# Side-chain requirements of a minibinder against phosphopantetheine adenylyltransferase

The target is phosphopantetheine adenylyltransferase from Micromonosporaceae.

Target sequence: MTVTSDRGAAPVHGSLAVYPGTFDPFTPGHRDLVARARVVFDRIIVLLAVNADKRPTAEATTRAVLVRDAMPAAWGNVEVDTWTGLTTAYCLRRGATVIVRGVRTAVDLHYEYQLAAMNEKLGIQTVWLPARPQLAATSSTVARAYRSAQSARPSLNADD

Starting binder sequence: MSDEEAVEALVEALANGDENVREIASQLTPEQKMMAIQRRYEGPDPDDEDESREQFLEFIDEVRREILGEEQ

This is the structural model for those sequences.
Amino acid sequence: MTVTSDRGAAPVHGSLAVYPGTFDPFTPGHRDLVARARVVFDRIIVLLAVNADKRPTAEATTRAVLVRDAMPAAWGNVEVDTWTGLTTAYCLRRGATVIVRGVRTAVDLHYEYQLAAMNEKLGIQTVWLPARPQLAATSSTVARAYRSAQSARPSLNADD
Amino acid sequence: MSDEEAVEALVEALANGDENVREIASQLTPEQKMMAIQRRYEGPDPDDEDESREQFLEFIDEVRREILGEEQ
Repeated sequence: MTVTSDRGAAPVHGSLAVYPGTFDPFTPGHRDLVARARVVFDRIIVLLAVNADKRPTAEATTRAVLVRDAMPAAWGNVEVDTWTGLTTAYCLRRGATVIVRGVRTAVDLHYEYQLAAMNEKLGIQTVWLPARPQLAATSSTVARAYRSAQSARPSLNADD
Repeated sequence: MSDEEAVEALVEALANGDENVREIASQLTPEQKMMAIQRRYEGPDPDDEDESREQFLEFIDEVRREILGEEQ
């Protein structure tokens, strides 16, 4: 598949996507999802959801720098931004018509389906990318075997 | 009460599984309810508590039906 940015005319909306989240912290799972999404879209904005009542603006800016630094500088089509309102309002402001979300579990999909339906009413499409299976919860038997094989790797669930 | 305070009250009620969720939400616009949903969902992992999770899913479904114009 070829994803292009047409300099003579703006393509219909699919060339800029927004990946929203709190990213506190930004985990290897989040980074992996960006790595896959940036191949699909011309540009990706990783959008940090900020509650201005509970956090100073300077702290949000610092977090945005840390999130960007957690991704390779060579990813020139990825930027990080902060936002205090609805993600759909941000999308309209920036001319993005797509929100990218990760789906880890069937429970996630239930939430995400309903959220996507609401966002579509507002003109914003949702694209889901599956989280890698290694990052999902595992059974006790599988988890024991998996931890033995993974002892030298960084945490796959950096959320903790 | 300010708009932001109302949204945060709803966020806390959803996070705690508070039975007052509908009463709090009745004073909010659909956009404010969506903001509360967004904050609750994008905060701590939403699958922590069975009771809070079930209430949250029900609330999302109610707001979805309201926004889509479906009968509640």

All structures and binding effects described here are model predictions, and experiments might show something different.

## The third helix and its neighbours

The first candidate carries the binder mutation Q38Y, and its predicted binding is greatly reduced. In the starting design, Gln38 on the third helix hydrogen-bonds to the backbone of target Gly85 and Thr87 and rests against Leu86. With tyrosine, no reliable binding arrangement emerges. A rigid aromatic ring probably cannot reproduce the fit of a slender polar side chain against this backbone.

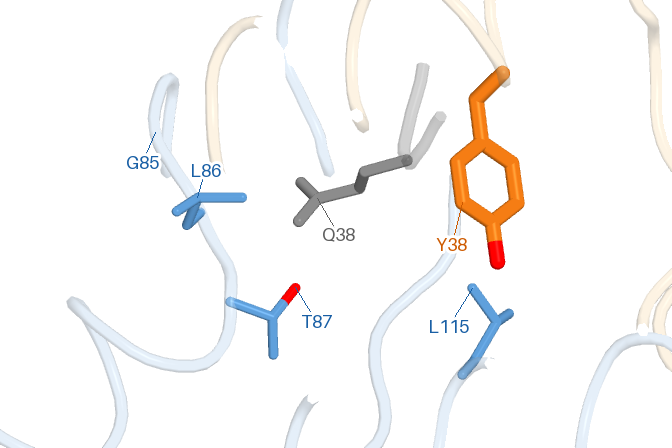
Q38Y, laid onto the earlier design's pose near target Gly85, Leu86 and Thr87, with the old side chain gray, the new one orange and target residues blue. The close-ups each come from a single predicted structure, whose polar contacts are dashed; the text goes by what most predictions agree on, which may be fewer bonds.

With D45E+I60F, the binder is predicted to bind more weakly. Its loop residue Asp45 originally forms a salt bridge with target Arg104, while Ile60 on the fourth helix lies against target Tyr111 and Gln114. Glutamate keeps the charge but lengthens the side chain, and phenylalanine adds bulk. The candidate cannot be placed with confidence, and either mutation could be responsible.

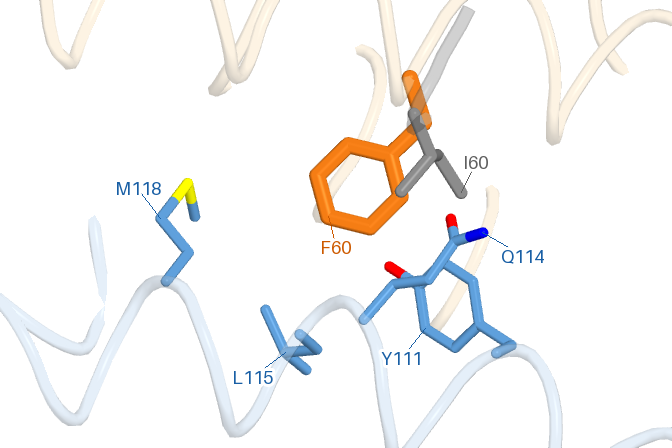
I60F beside target Tyr111, Gln114, Leu115 and Met118.

Y41H leaves predicted binding essentially unchanged. Binder Tyr41 contacts target Tyr111, Glu112 and Leu115 and hydrogen-bonds to Glu112. Histidine keeps that bond and the contacts with Tyr111 and Leu115, and adds a hydrogen bond to target Arg101, although the binder's Asp45 salt bridge is lost. Either ring seems able to combine packing with polar bonding, and tyrosine is retained.

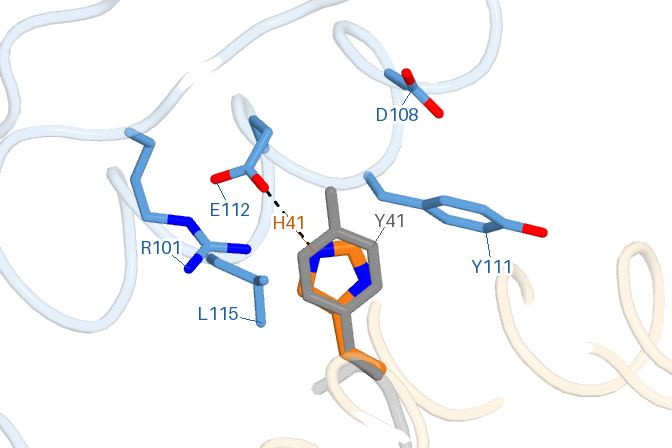
Y41H among target Arg101, Tyr111, Glu112 and Leu115.

E4Y+D45N also makes little difference to predicted binding. Glu4, on the binder's first helix, sits close to the like-charged target Asp53, and tyrosine keeps the contact without the charge. Asn45 gives up the salt bridge and only grazes target Arg104. The effects may cancel, or both may be small; the starting design remains the best design so far.

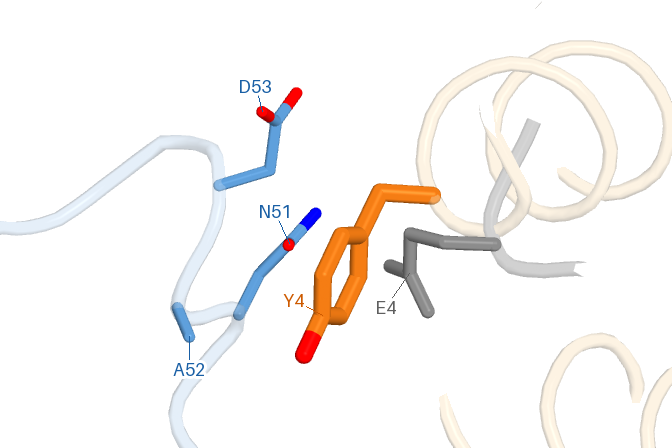
E4Y near target Asn51, Ala52 and Asp53.

## The target surface from Gln114 to Leu122

D61M improves predicted binding. Binder Asp61, on the fourth helix, meets target Gln114 through a backbone hydrogen bond. Methionine instead lays its side chain against Gln114, and binder Arg64 gains a hydrogen bond to the same residue. A flexible, uncharged side chain plausibly covers this surface better than a short carboxylate that is costly to strip of water. The candidate becomes the best design so far.

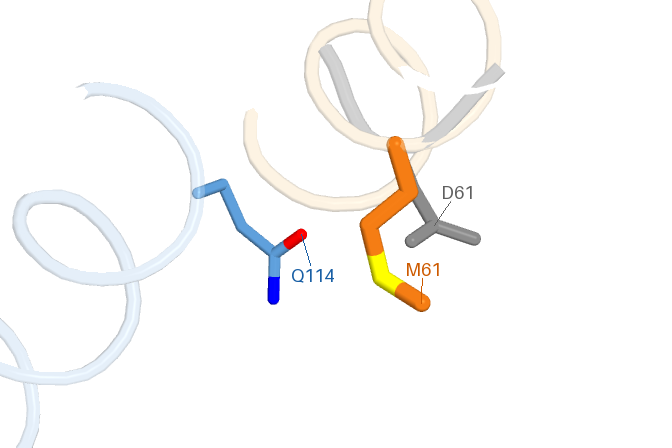
D61M next to target Gln114.

When M34F is added, the binder is predicted to bind more tightly. In the preceding design, Met34 on the third helix contacts only target Leu86. Phenylalanine keeps that contact and also reaches Met118, Asn119 and Leu122. Its broad ring appears to fill a largely hydrophobic space between the target's loop and helix. Phe34 is carried forward with Met61.

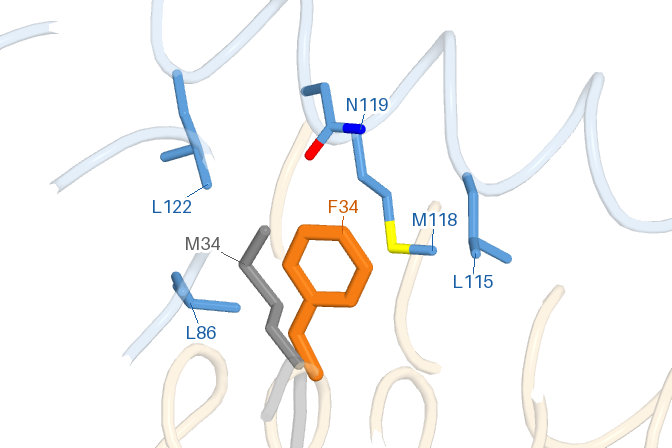
M34F among target Leu86, Leu115, Met118, Asn119 and Leu122.

Predicted binding is reduced by F34L+L57V. Binder Leu34 still touches target Leu86 and Met118 but falls short of Asn119 and Leu122. On the fourth helix, Val57 keeps the contact that leucine made with target Tyr111 and loses the one with His110. Both mutations preserve hydrophobic character while covering less surface, so size probably matters, though their shares of the loss cannot be separated.

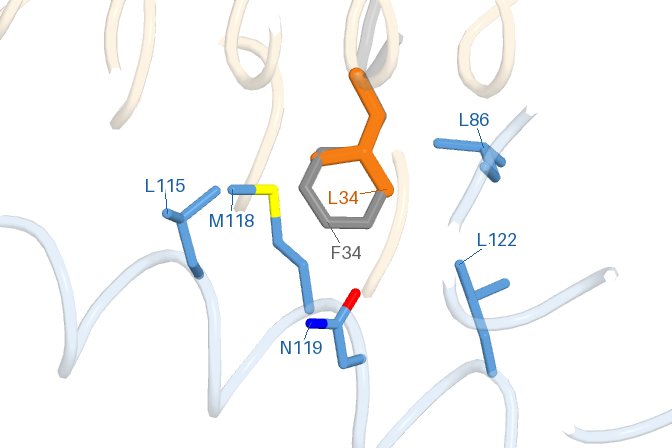
F34L facing target Leu86, Met118, Asn119 and Leu122.

## Positions around the central contacts

E42H has no appreciable effect on predicted binding. In the best design so far, binder Glu42 at the end of the third helix hydrogen-bonds to target Thr22 through its own backbone. Histidine preserves this bond, which needs no particular side chain, and adds a contact with target Pro20 that brings no evident benefit. Glutamate stays.

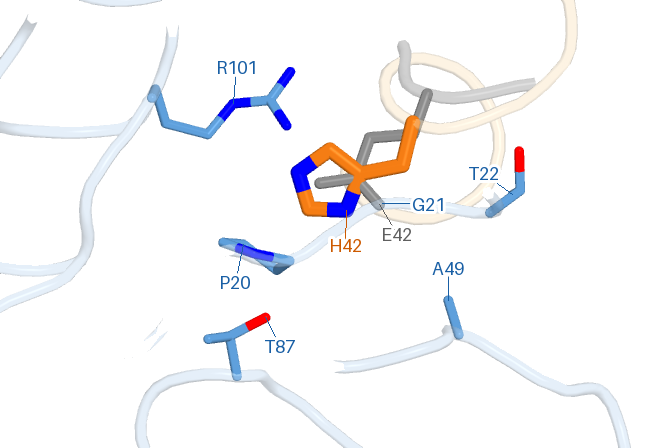
E42H near target Pro20, Gly21, Thr22 and Arg101.

The I67N candidate is predicted to bind more weakly. Ile67, late in the binder's fourth helix, rests on target Met118 and Lys121, whereas asparagine makes no lasting contact. Binder Phe34 also loses touch with target Met118 and Asn119. Isoleucine probably suits the nonpolar portions of the methionine and lysine side chains, and it may help hold the neighbouring packing together.

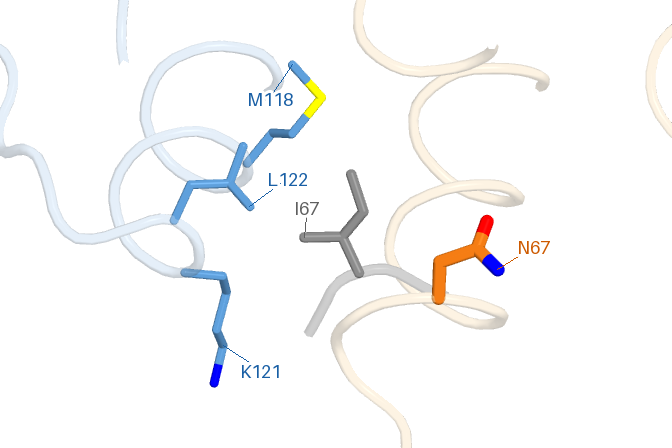
I67N opposite target Met118, Lys121 and Leu122.

Predicted binding is about the same with E5D. Glu5, on the binder's first helix, only brushes target Asp53, and the shorter aspartate has no stable partner. Nearby, binder Glu4 moves from target Asp53 to Ala52, and binder Glu8 loses its salt bridge with target Lys54. This edge of the interface seems to tolerate rearrangement, and the mutation is not kept.

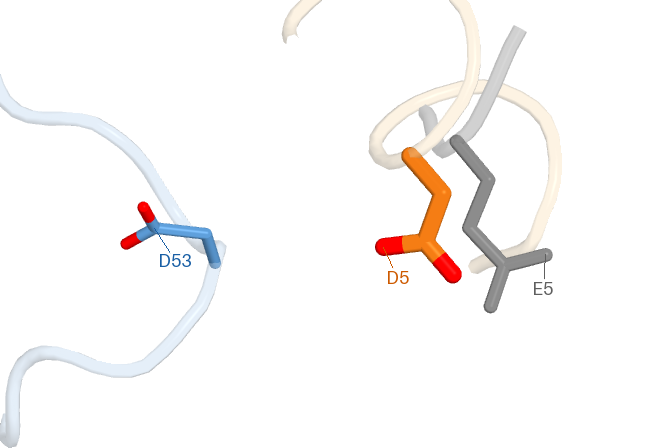
E5D near target Asp53.

E31Q+L57A sharply reduces predicted binding. Binder Glu31, on the third helix, has only marginal contact with target Leu86 and Leu122, while Leu57 lies against target His110 and Tyr111. The candidate yields no dependable complex. Trimming leucine to a methyl group is the likelier cause, and would agree with the earlier candidate containing valine, but neither experiment in the model changes position 57 alone.

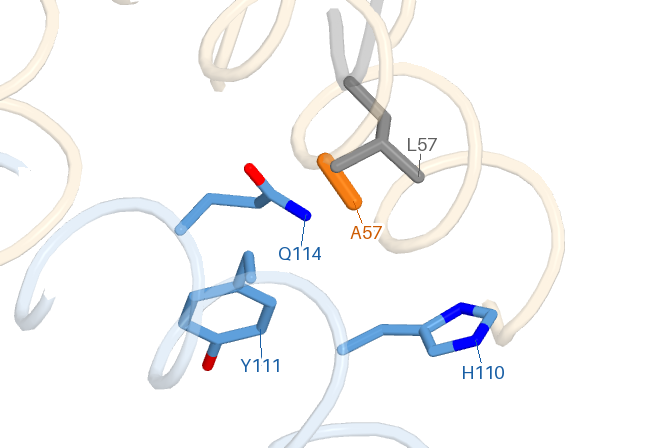
L57A opposite target His110, Tyr111 and Gln114.

For E42Q+D48E, predicted binding is effectively unchanged. Binder Gln42 keeps the backbone hydrogen bond to target Thr22, as histidine did, which again suggests that the charge is dispensable here. Loop position 48 of the binder makes no sustained contact as either aspartate or glutamate. Neither mutation is adopted.

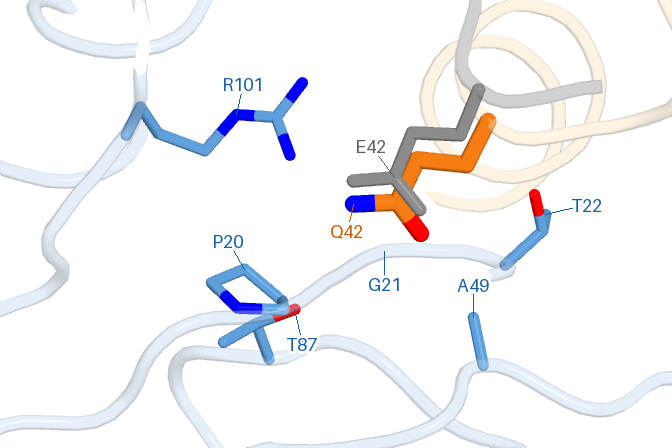
E42Q near target Pro20, Gly21, Thr22 and Arg101.

## The Leu86 loop and the adjoining helix

Q38Y, now made in the design containing Phe34 and Met61, reduces predicted binding. The bonds from binder Gln38 to the backbone of target Gly85 and Thr87 disappear, as does its contact with Leu86. Tyrosine lies instead within faint reach of target Pro20, Gly21, Arg101 and Leu115. Exchanging well-placed hydrogen bonds for glancing contacts probably explains the loss, and may also account for the first candidate.

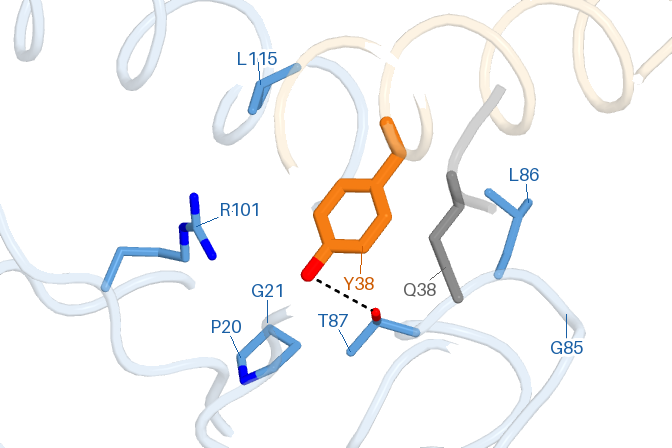
Q38Y among target Pro20, Gly21, Gly85, Leu86, Thr87, Arg101 and Leu115.

With F34N, the binder is predicted to bind far more weakly. Its Asn34 touches target Leu86 but none of Met118, Asn119 or Leu122. The binder also shifts on the target, and its Arg39 loses a hydrogen bond to the backbone of target Thr84. Together with the methionine and leucine variants, this suggests that position 34 needs both size and hydrophobicity, and asparagine supplies neither.

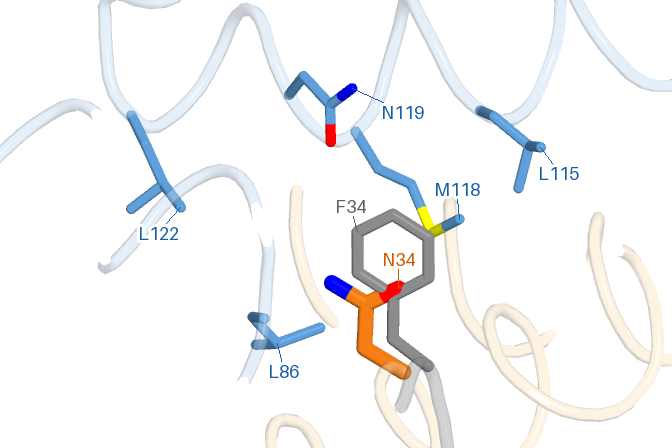
F34N facing target Leu86, Met118, Asn119 and Leu122.

A large reduction in predicted binding follows R64F+I67N. Binder Arg64 hydrogen-bonds to target Gln114 and extends across Ala117 and Met118, next to the contacts of binder Ile67 with Met118 and Lys121. No convincing arrangement is found for the candidate. Since I67N alone does less harm, phenylalanine probably adds to the damage, perhaps because it lacks arginine's flexibility and hydrogen bonding.

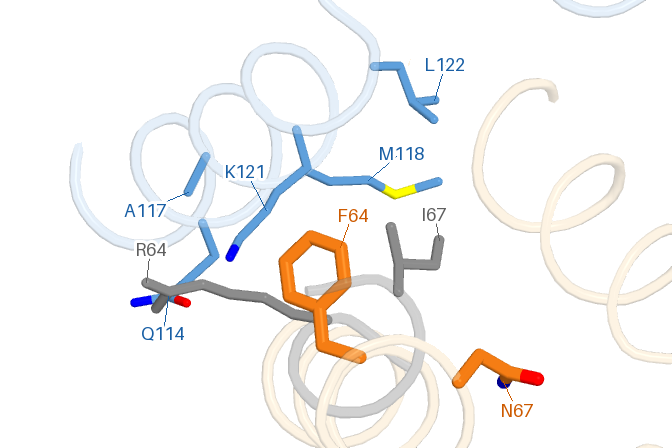
R64F+I67N along target Gln114, Ala117, Met118, Lys121 and Leu122.

Predicted binding is improved by Q38E+P44L. Binder Glu38 still rests on target Leu86 and, although the bond to Gly85 is lost, it hydrogen-bonds to both the backbone and the side chain of Thr87. A carboxylate is well suited to accepting such bonds. In the binder's loop, Pro44 has no persistent contact, whereas leucine reaches the ring of target Tyr111, and nearby binder Pro46 gains contact with target Arg104. Either mutation or both could supply the gain, and both are carried forward.

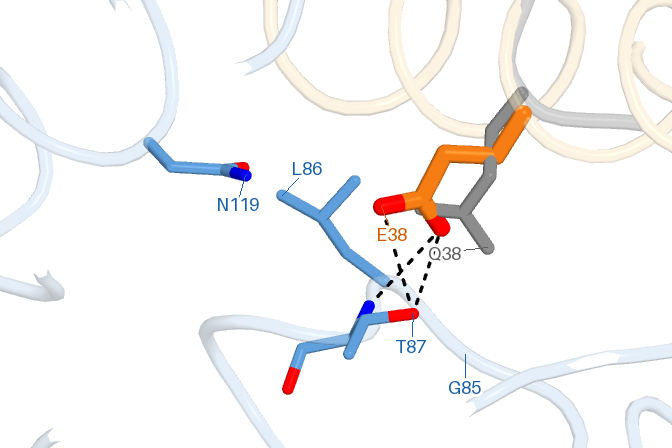
Q38E beside target Gly85, Leu86, Thr87 and Asn119.

I37V leaves predicted binding much as it is. Ile37, on the binder's third helix, packs against target Leu115, which the shorter valine scarcely reaches. Binder Val63 meanwhile gains contact with target Met118. The contact at position 37 may be minor, or its loss may be offset, and isoleucine is retained.

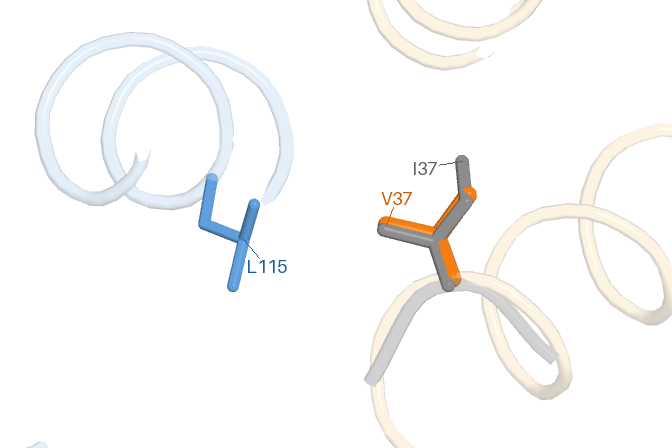
I37V next to target Leu115.

## The interface as a whole

The best design overall carries M34F+Q38E+P44L+D61M. It is predicted to bind much more tightly than the starting design, with a confidently modelled interface.

Final binder sequence: MSDEEAVEALVEALANGDENVREIASQLTPEQKFMAIERRYEGLDPDDEDESREQFLEFIMEVRREILGEEQ

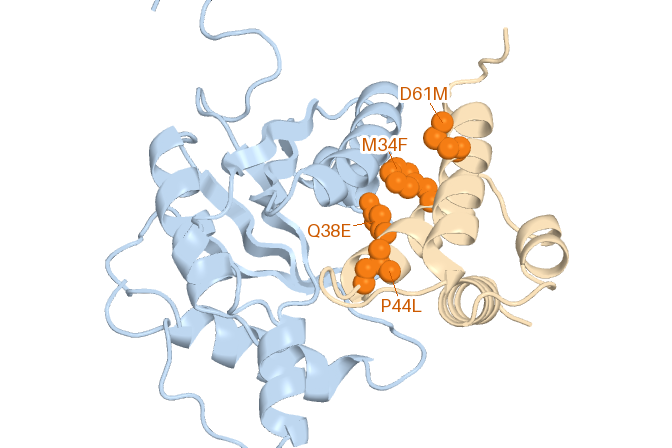
The final complex, with the target pale blue, the binder pale orange and the side chains that differ from the start as orange spheres.

The predictions favor a binder whose third and fourth helices cover the target's Leu86 loop and its helical surface from His110 to Leu122. The clearest preference is for a large hydrophobic ring at binder position 34, where phenylalanine finally contacts target Leu86, Leu115, Met118 and Leu122. Position 38 suits a slender hydrogen-bonding side chain directed at target Thr87, with glutamate favored when accompanied by Leu44 against target Tyr111. At position 41, either tyrosine or histidine can pack and bond to target Glu112.

On the binder's fourth helix, the predictions favor methionine at 61 against target Gln114 and isoleucine at 67 against Met118 and Lys121. They also support keeping binder Leu57, Ile60 and Arg64, although that evidence comes from paired mutations. Binder positions 4, 5, 37, 42, 45 and 48 appear to allow some variation. The changes to avoid are tyrosine at 38, small polar residues at 34 or 67, and probably any shortening of the hydrophobic side chain at 57.